# A minibinder against bacterial enoyl-CoA hydratase

## The starting design

The target is a bacterial enoyl-CoA hydratase, and the binder is a helical miniprotein of 80 residues. Every structure here, and every gain, loss or tie, is a computed estimate rather than a measurement.

Target sequence: MQTFPNLAAFTAHAGQELGTTDWVTISQEQIQQFAEATGDHQWIHLDTERAARESPYQTTIAHGFLTLSLAPRLLADVYGVESVKMAINYGANKIRFTNAVPSGSRLRMKAWLHHVEPQNANEESTGVRAIIECVFEVDGQQKPACVAELIMLLFE

Starting binder sequence: RKSLLDEIDNMTEEELLADIEKMRQQYQAVKARLAAEGELTAESIAHAQEFFRIILEQVYGGFSPEQLALLRTQFDAMFQ

Here is the predicted structure of the unmutated complex.
């Protein structure tokens, strides 16, 4: 975890790595819950018997958006800015799902702070728009599972 | 450092062919496992091919028409 005292120190870190999370396990139960929450019940995510036989991974795979949805929680393990009073998951510029995440595999996220620019706030608050590239890696895979350029708004 | 998103969008033909070769090896492994278990049927082959086709479209479906033409040609050939 990398901690910055304020937005000026965070901004000065632009162009550098923020950190890497510990491994987390992506369980079939999580995949089932995500399918129920979103309505995406495609068989490649849920049919464990069929996937065990006919999948290259011998198991189901997670939804690409499940992997991406972990970013806000995982970013809290990567960095913090002590002066920030409000953080907003504003959006993403680009997202690519570049490899499967097999059920039961270990996933981690690396984050790079590519760019920071002033964000309009009132005259009594200071804000930035931070562009953070999030790279999701699966233990045992050479290529990332997801790469996303996320936009975070931070106000102190 | 240069964004990985830019690298993904600018994959070379050599890199794409390497990805297809890895998928081909994975598909042959699935077929071999099904055959060894006495489960290699027209239906199980079709299901395995469907899984690989879904992955192809998820990972590469937004690539240029030229890259997609190459991928689909090589992808179809790997089912032979």
């Amino acid at each position: 975890m990398q901690t910055f005292p304020n937005l000026a120190a965070f901004t000065a870190h632009a162009g550098q790595e923020l950190g890497t999370t510990d491994w987390v396990t992506i369980s079939q139960e999580q995949i089932q819950q995500f399918a129920e929450a979103t309505g995406d019940h495609q068989w490649i995510h849920l049919d464990t018997e069929r996937a065990a036989r006919e999948s290259p991974y011998q198991t189901t795979i997670a939804h690409g958006f499940l992997t991406l949805s972990l970013a806000p929680r995982l970013l809290a393990d990567v960095y913090g800015v002590e002066s920030v009073k409000m953080a907003i998951n504003y959006g993403a510029n680009k997202i690519r799902f570049t490899n499967a995440v097999p059920s039961g595999s270990r996933l981690r996220m690396k984050a790079w702070l590519h760019h920071v620019e002033p964000q309009n706030a009132n005259e009594e608050s200071t804000g930035v728009r931070a562009i953070i590239e999030c790279v999701f890696e699966v233990d045992g895979q050479q290529k990332p599972a997801c790469v996303a350029e996320l936009i975070m708004l931070l106000f102190e | 450092r240069k964004s990985l998103l830019d690298e993904i969008d600018n994959m070379t033909e050599e890199e794409l062919l390497a990805d297809i070769e890895k998928m081909r090896q994975q598909y042959q492994a699935v077929k071999a496992r099904l055959a060894a278990e006495g489960e290699l049927t027209a239906e199980s082959i079709a299901h395995a091919q469907e899984f690989f086709r879904i992955i192809l479209e998820q990972v590469y479906g937004g690539f240029s028409p030229e890259q997609l033409a190459l991928l689909r040609t090589q992808f179809d050939a790997m089912f032979q």

The binder lies across two areas of the target. Its helix 1 rests on a face of strands, where Leu4, Leu5 and Ile8 gather around the target's Val147 and Asp9 forms salt bridges with the target's Lys94 and Arg96. Its helices 2 and 3 meet a stretch of helix and loop running from the target's Trp43 to Gln58. There the binder's Phe51 touches the target's Trp43, Ile44, Ser55, Pro56 and Tyr57. Each variant is made from the running best and compared with it.

## Around the target's Pro56 loop

Q26L replaces a glutamine in binder helix 2 that rests against the target's Pro56. The Q26L variant shows unchanged predicted binding and is not kept. Leucine still touches Pro56, and the binder's Phe51 reaches the target's Ala51, but other contacts with target residues 55 to 57 drop away. A more hydrophobic side chain seems to bring no net benefit here.

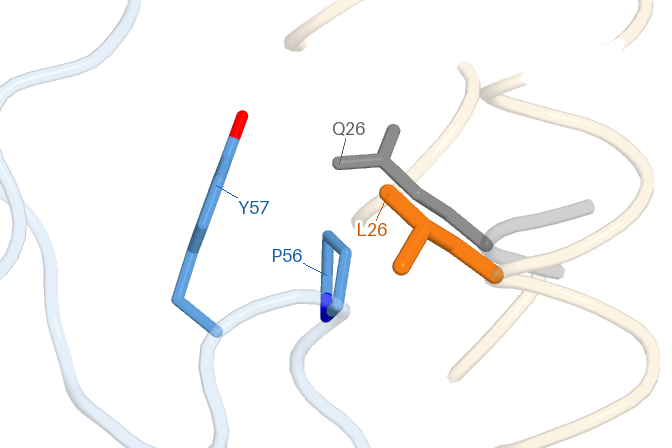
Q26L beside the target's Pro56 and Tyr57, with the old side chain in gray, the new one in orange and target residues in blue, as in all the close-ups. Here and below, any dashes link polar atoms that lie close in one sampled model; the discussion ignores those that don't recur across predictions.

D9N+A48P+E50D+I55Y alters helices 1 and 3. Binder Asp9 pairs with the target's Lys94 and Arg96, Ala48 grazes the target's Glu54, Glu50 engages the target's Trp43 and Arg50, and Ile55 lies against the target's Tyr57. In summary, the combination is a predicted setback, and it is dropped. The model cannot place this variant reliably. Proline within a helix removes a backbone hydrogen bond and asparagine gives up a charge, but no single replacement can be blamed.

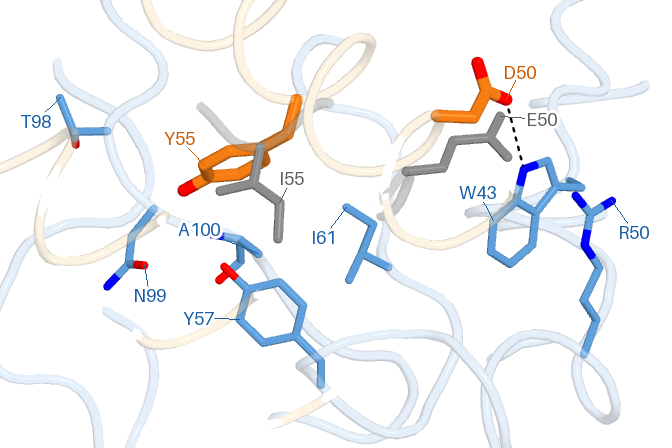
I55Y and E50D, with target residues including Trp43, Arg50, Tyr57 and Ile61.

V30Q changes a helix 2 valine that sits against the target's Glu54 and Pro56. As a result of V30Q, predicted affinity is lost, so valine stays. No dependable bound arrangement emerges. A compact nonpolar group probably suits the proline ring better than a longer, polar side chain does.

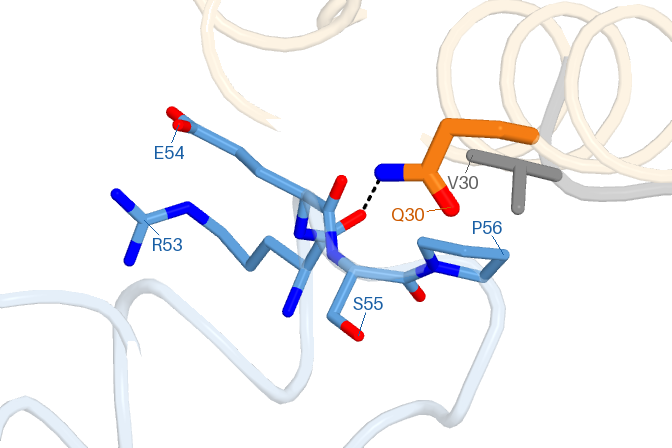
V30Q next to the target's Arg53, Glu54, Ser55 and Pro56.

## The target's strands and the Thr98 loop

L4E puts a charge into helix 1, where Leu4 touches the target's Val135 and Val147 and makes a backbone hydrogen bond to its Glu133. L4E leaves modelled binding essentially unchanged, and the running best stands. Glutamate preserves these contacts and reaches the target's Pro144, while binder Leu5 loses touch with the target's Glu149. The backbone bond needs no particular side chain, and glutamate's methylene groups may do the packing that leucine did.

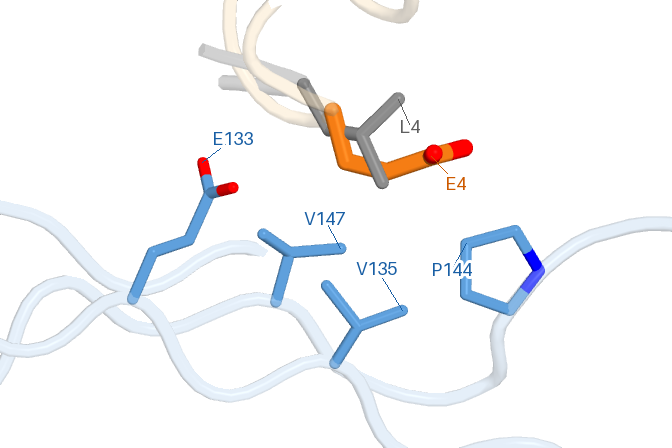
L4E among the target's Glu133, Val135, Pro144 and Val147.

V59Q replaces a valine late in helix 3 that contacts the target's Thr98. By the model's reckoning, the V59Q variant is a stronger binder, and it becomes the running best. Glutamine keeps the Thr98 contact, while binder Gln58 now meets the target's Phe97 and binder Ser44 meets the target's Glu54. Glutamine favors a helix more than valine does and suits a polar loop, which may let helix 3 settle more closely along its length.

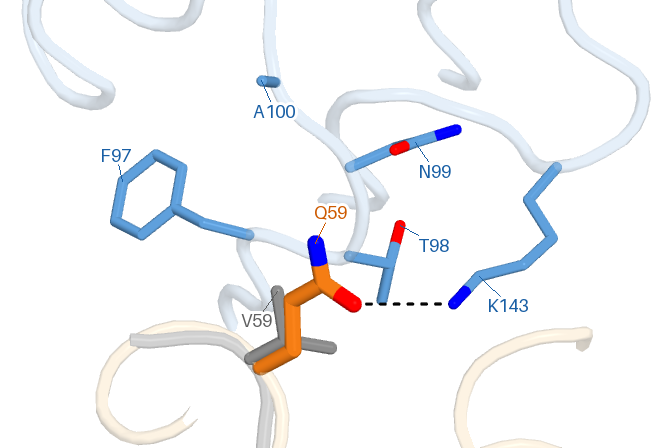
V59Q near the target's Phe97, Thr98, Asn99, Ala100 and Lys143.

Q58I changes the neighboring binder glutamine, the one that lies on the target's Phe97. With Q58I, the binder is expected to bind less readily, so Gln58 stays. Isoleucine only brushes the ring. Although it is more hydrophobic, it is shorter and branches near the backbone, so reach seems to matter more here.

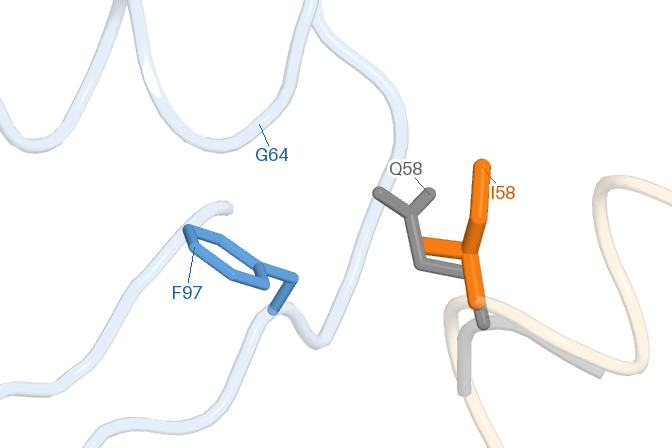
Q58I with the target's Gly64 and Phe97.

## Helix 3 and its flanking loops

E50D shortens a binder glutamate that both packs against and hydrogen bonds to the target's Trp43. The E50D variant shows about the same predicted binding and is not adopted. Aspartate keeps the hydrogen bond but gives up the packing, suggesting that the carboxylate is the more useful part. This replacement alone is therefore unlikely to explain the earlier setback that included it.

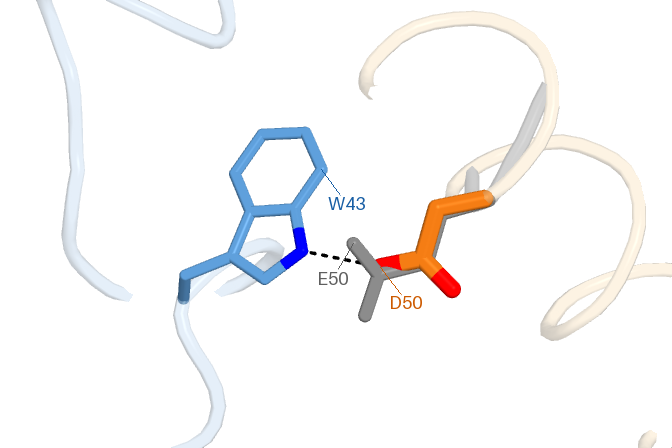
E50D beside the target's Trp43.

H47Y enlarges a helix 3 ring that, in the running best, touches the target's Trp43, Arg50 and Glu54. The computed verdict on H47Y is an improvement, and it is carried forward. Tyrosine has the same partners. Elsewhere, binder Glu39 packs against the target's Arg53, Ala48 meets the target's Glu54, and Tyr60 hydrogen bonds to the target's Lys143. The larger ring plausibly covers the tryptophan and the long charged side chains more fully, steadying the binder.

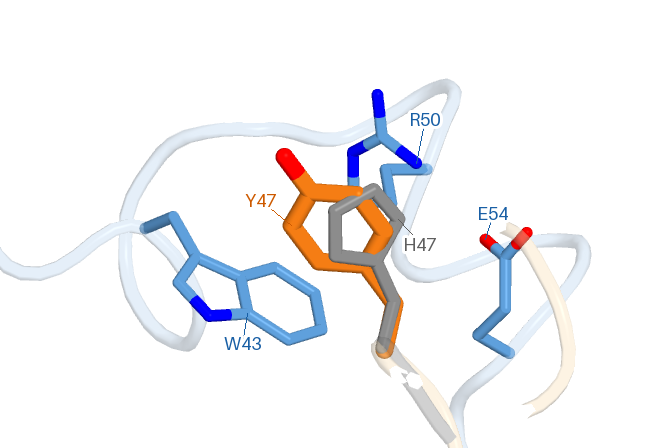
H47Y against the target's Trp43, Arg50 and Glu54.

G62A adds a methyl group in the loop after helix 3, where glycine has no lasting contact with the target. With G62A, predicted affinity is neither gained nor lost, and glycine stays. Alanine just skims the target's Arg96, and the bond from binder Tyr60 to the target's Lys143 disappears. That bond appears dispensable.

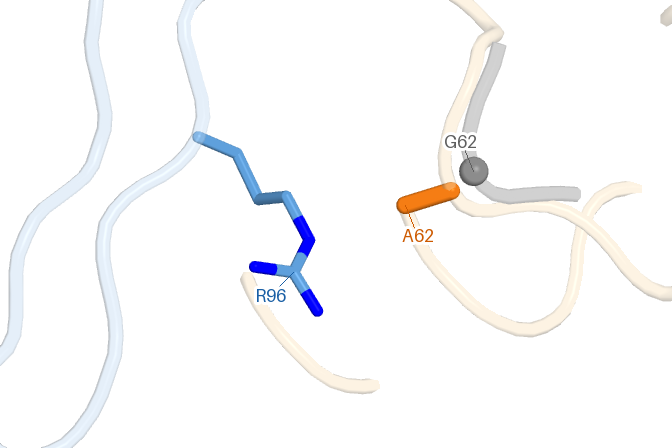
G62A near the target's Arg96.

E39L removes a charge from the loop before helix 3, where Glu39 lies along the target's Arg53 and forms a salt bridge with it. E39L leaves expected binding where it was and is set aside. Leucine retains the packing without the charge pair. Such a salt bridge may be worth little if water competes for both partners.

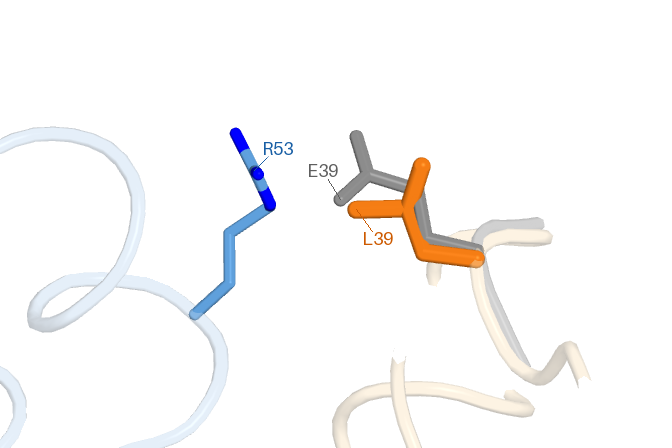
E39L beside the target's Arg53.

## The wider interface and its margins

L4E+I20M+F52H+Q67K spans the binder's helices. Leu4 sits by the target's Glu133, Val135 and Val147, Phe52 rests on the target's Pro56, and Ile20 and Gln67 make no regular contact with the target. The model reckons this variant a stronger binder than the running best, and all four replacements are carried forward. Glu4 and His52 keep their predecessors' partners, Met20 and Lys67 stay clear of the target, and binder Glu39 stops packing against the target's Arg53. The contacts do not explain the gain. L4E alone was neutral in an earlier background, and the others are not tested separately.

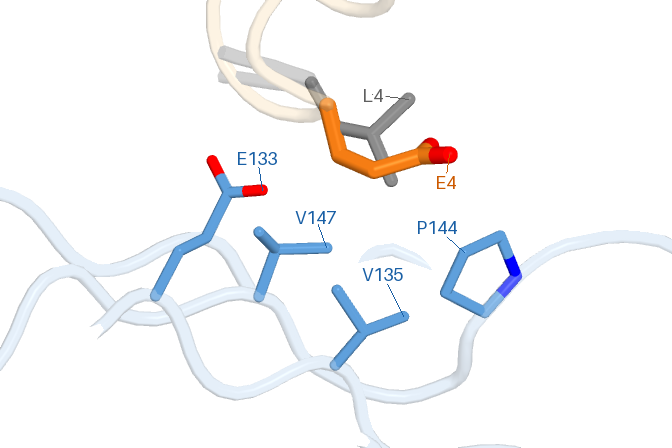
L4E with the target's Glu133, Val135, Pro144 and Val147.

R1M+F51L+I54N+I55W changes the first residue and the middle of helix 3. Binder Arg1 lies on the target's Trp112, and Phe51 nestles among the target's Trp43, Ile44, Ser55, Pro56, Tyr57 and Ile61. Binder Ile54 and Ile55 touch the target's Ile44 and Tyr57, respectively. So changed, the binder is predicted to bind far less readily, and the variant is discarded. Its position on the target is uncertain. Shrinking one side chain, making another polar and enlarging a third probably disrupts a fitted hydrophobic cluster, though their shares are unknown.

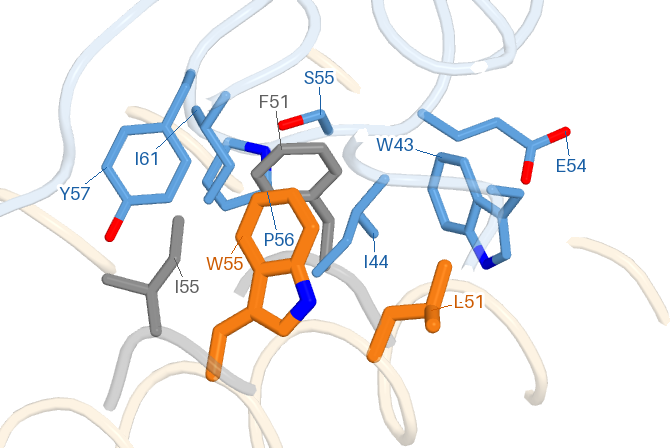
F51L and I55W, with target residues including Trp43, Ile44, Pro56, Tyr57 and Ile61.

A42P places proline near the start of helix 3, where alanine has no consistent target contact. The A42P variant shows unchanged computed binding and is not retained. Proline also stays off the target. A helix's first turn often accepts proline, because backbone amides there have no helical hydrogen bond to lose.

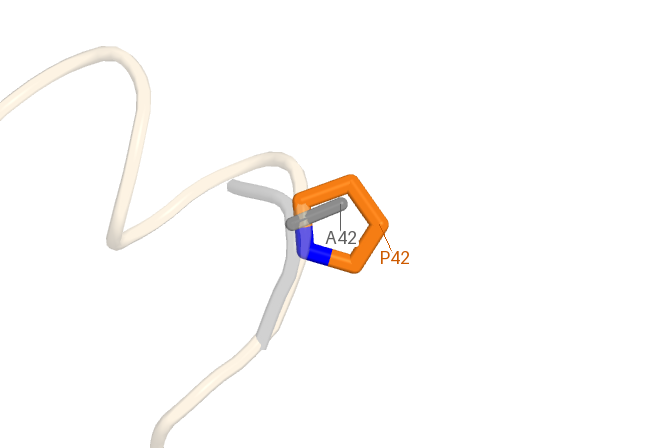
A42P, with no target residue close enough to be drawn.

V30I+L34M+E43Y+E50S alters helices 2 and 3. On the target, binder Val30 contacts Glu54 and Pro56, Leu34 contacts Arg53, Glu43 pairs with Arg50, and Glu50 bonds to Trp43. The overall prediction is a large setback, so the running best is unchanged. The model finds no convincing placement. Losing both carboxylates near the target's Trp43 and Arg50 may be costly. Position 30 may also be short of room, which would fit V30Q, but these causes cannot be separated.

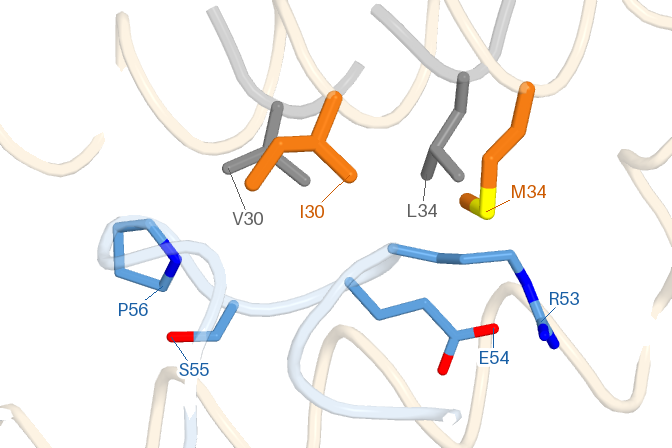
V30I and L34M along the target's Arg53, Glu54, Ser55 and Pro56.

## The Val147 and Trp43 patches

E4I+I8N+R33L+Y47E involves both areas. Binder Glu4 sits by the target's Glu133, Val135 and Val147, and Ile8 touches the target's Thr98 and Val147. Binder Arg33 hydrogen bonds to the target's backbone at Arg53 and Ser55 and lies against its Gln58, while Tyr47 covers the target's Trp43, Arg50 and Glu54. As a result of these replacements, much predicted affinity is lost, and none is kept. There is no trustworthy complex to inspect. Leucine cannot make arginine's side-chain hydrogen bonds, and asparagine and glutamate offer less nonpolar surface than the residues they replace, so both areas may suffer.

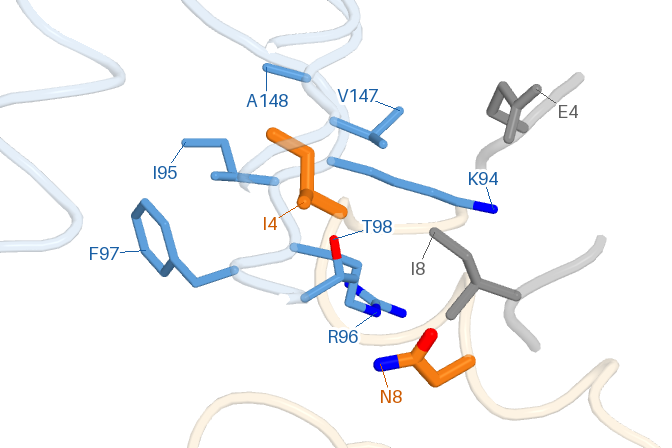
E4I and I8N, with the variant laid onto the earlier design's pose, near target residues including Lys94, Arg96, Thr98 and Val147.

L5E introduces an acid in helix 1, where Leu5 lies among the target's Lys94, Arg96, Val147 and Glu149. L5E greatly weakens modelled binding, and leucine stays. Glutamate still touches Lys94 and forms a salt bridge with Arg96, but it leaves Val147 and Glu149, and binder Ile8 also loses Val147. Farther away, binder Gln59 bonds to the target's Asn99 and Glu39 regains its packing on the target's Arg53. These additions apparently cannot repay the lost nonpolar cover, and the target's Glu149 may repel the new acid. The same replacement is tolerated just one position earlier.

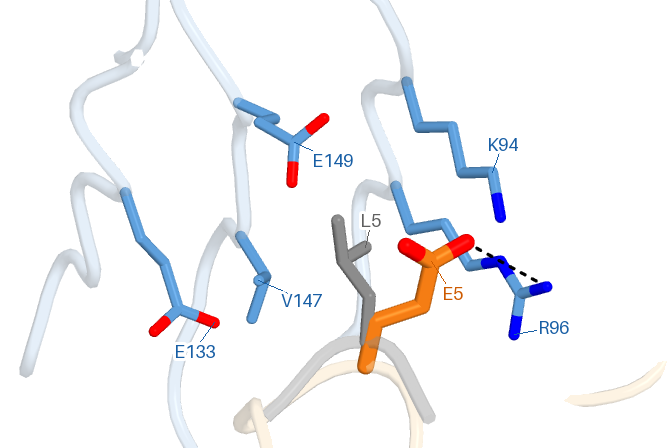
L5E among the target's Lys94, Arg96, Glu133, Val147 and Glu149.

R1V+Y47E+F51V+I54L replaces binder Arg1, which lies on the target's Trp112, and three helix 3 residues. Tyr47 covers the target's Trp43, Arg50 and Glu54, Phe51 spans the target's surface from Trp43 to Ile61, and Ile54 touches the target's Ile44. In the model, this variant is a far weaker binder than the running best, and it is dropped. Val1 touches the target's Gly15 and Trp112. Glu47 pairs with the target's Arg50 but comes close to the like charge of its Glu54. Val51 reaches only the target's Trp43, and Leu54 hardly meets its Gln42. Binder Val30, Leu34 and Glu43 lose contacts too. Removing both aromatic rings is a likely cause, although neither removal is tested alone.

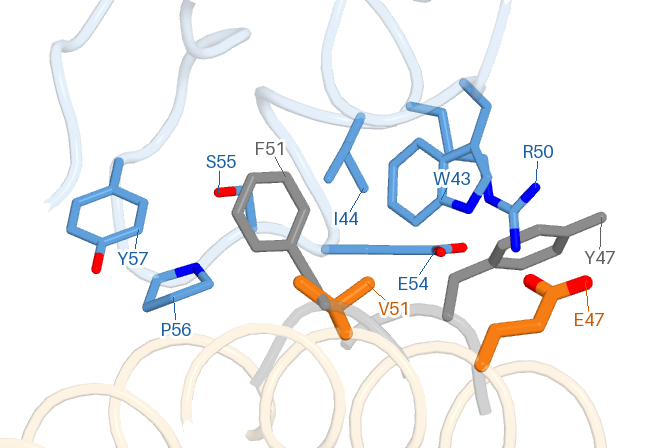
F51V and Y47E, with target residues including Trp43, Ile44, Arg50, Glu54, Pro56 and Tyr57.

## What the target asks of a binder

The best design overall carries L4E+I20M+H47Y+F52H+V59Q+Q67K. It is predicted to bind far better than the starting design, and its interface is modelled with confidence.

Final binder sequence: RKSELDEIDNMTEEELLADMEKMRQQYQAVKARLAAEGELTAESIAYAQEFHRIILEQQYGGFSPEKLALLRTQFDAMFQ

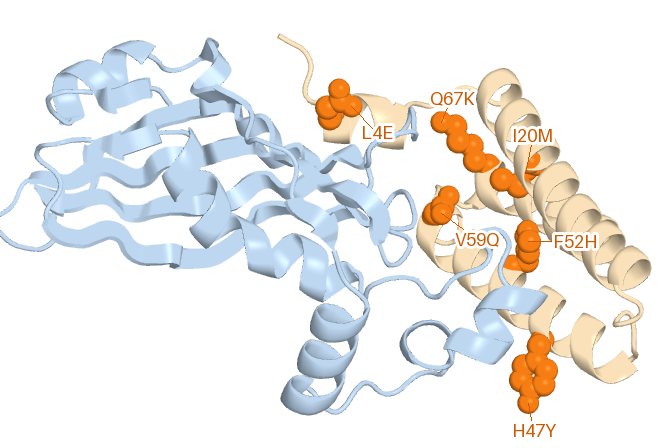
The whole final complex, with the target in pale blue, the binder in pale orange and the side chains that differ from the start as orange spheres.

On the target's strands, the predictions favor nonpolar cover for Val147, from binder Leu5 and probably Ile8. Position 4 accepts leucine or glutamate. Near the target's Phe97 and Thr98, they favor glutamine's long, unbranched reach at binder positions 58 and 59 over isoleucine and valine, respectively.

Between the target's Trp43 and Ile61, they favor tyrosine at binder position 47 and compact valine at 30. Evidence from combined replacements also supports keeping binder Phe51, Ile54 and Ile55 as a hydrophobic cluster, Arg33 for its bonds to the target's backbone, and an acid at 50 for the target's Trp43. Binder positions 26, 39, 42 and 62 each tolerate the replacement tried alone there.

The predictions argue against glutamine at binder position 30 and, less directly, against shrinking the aromatic residues at 47 and 51. They also warn against trading a close nonpolar fit for a salt bridge, as at position 5, even when an opposite charge on the target is within reach.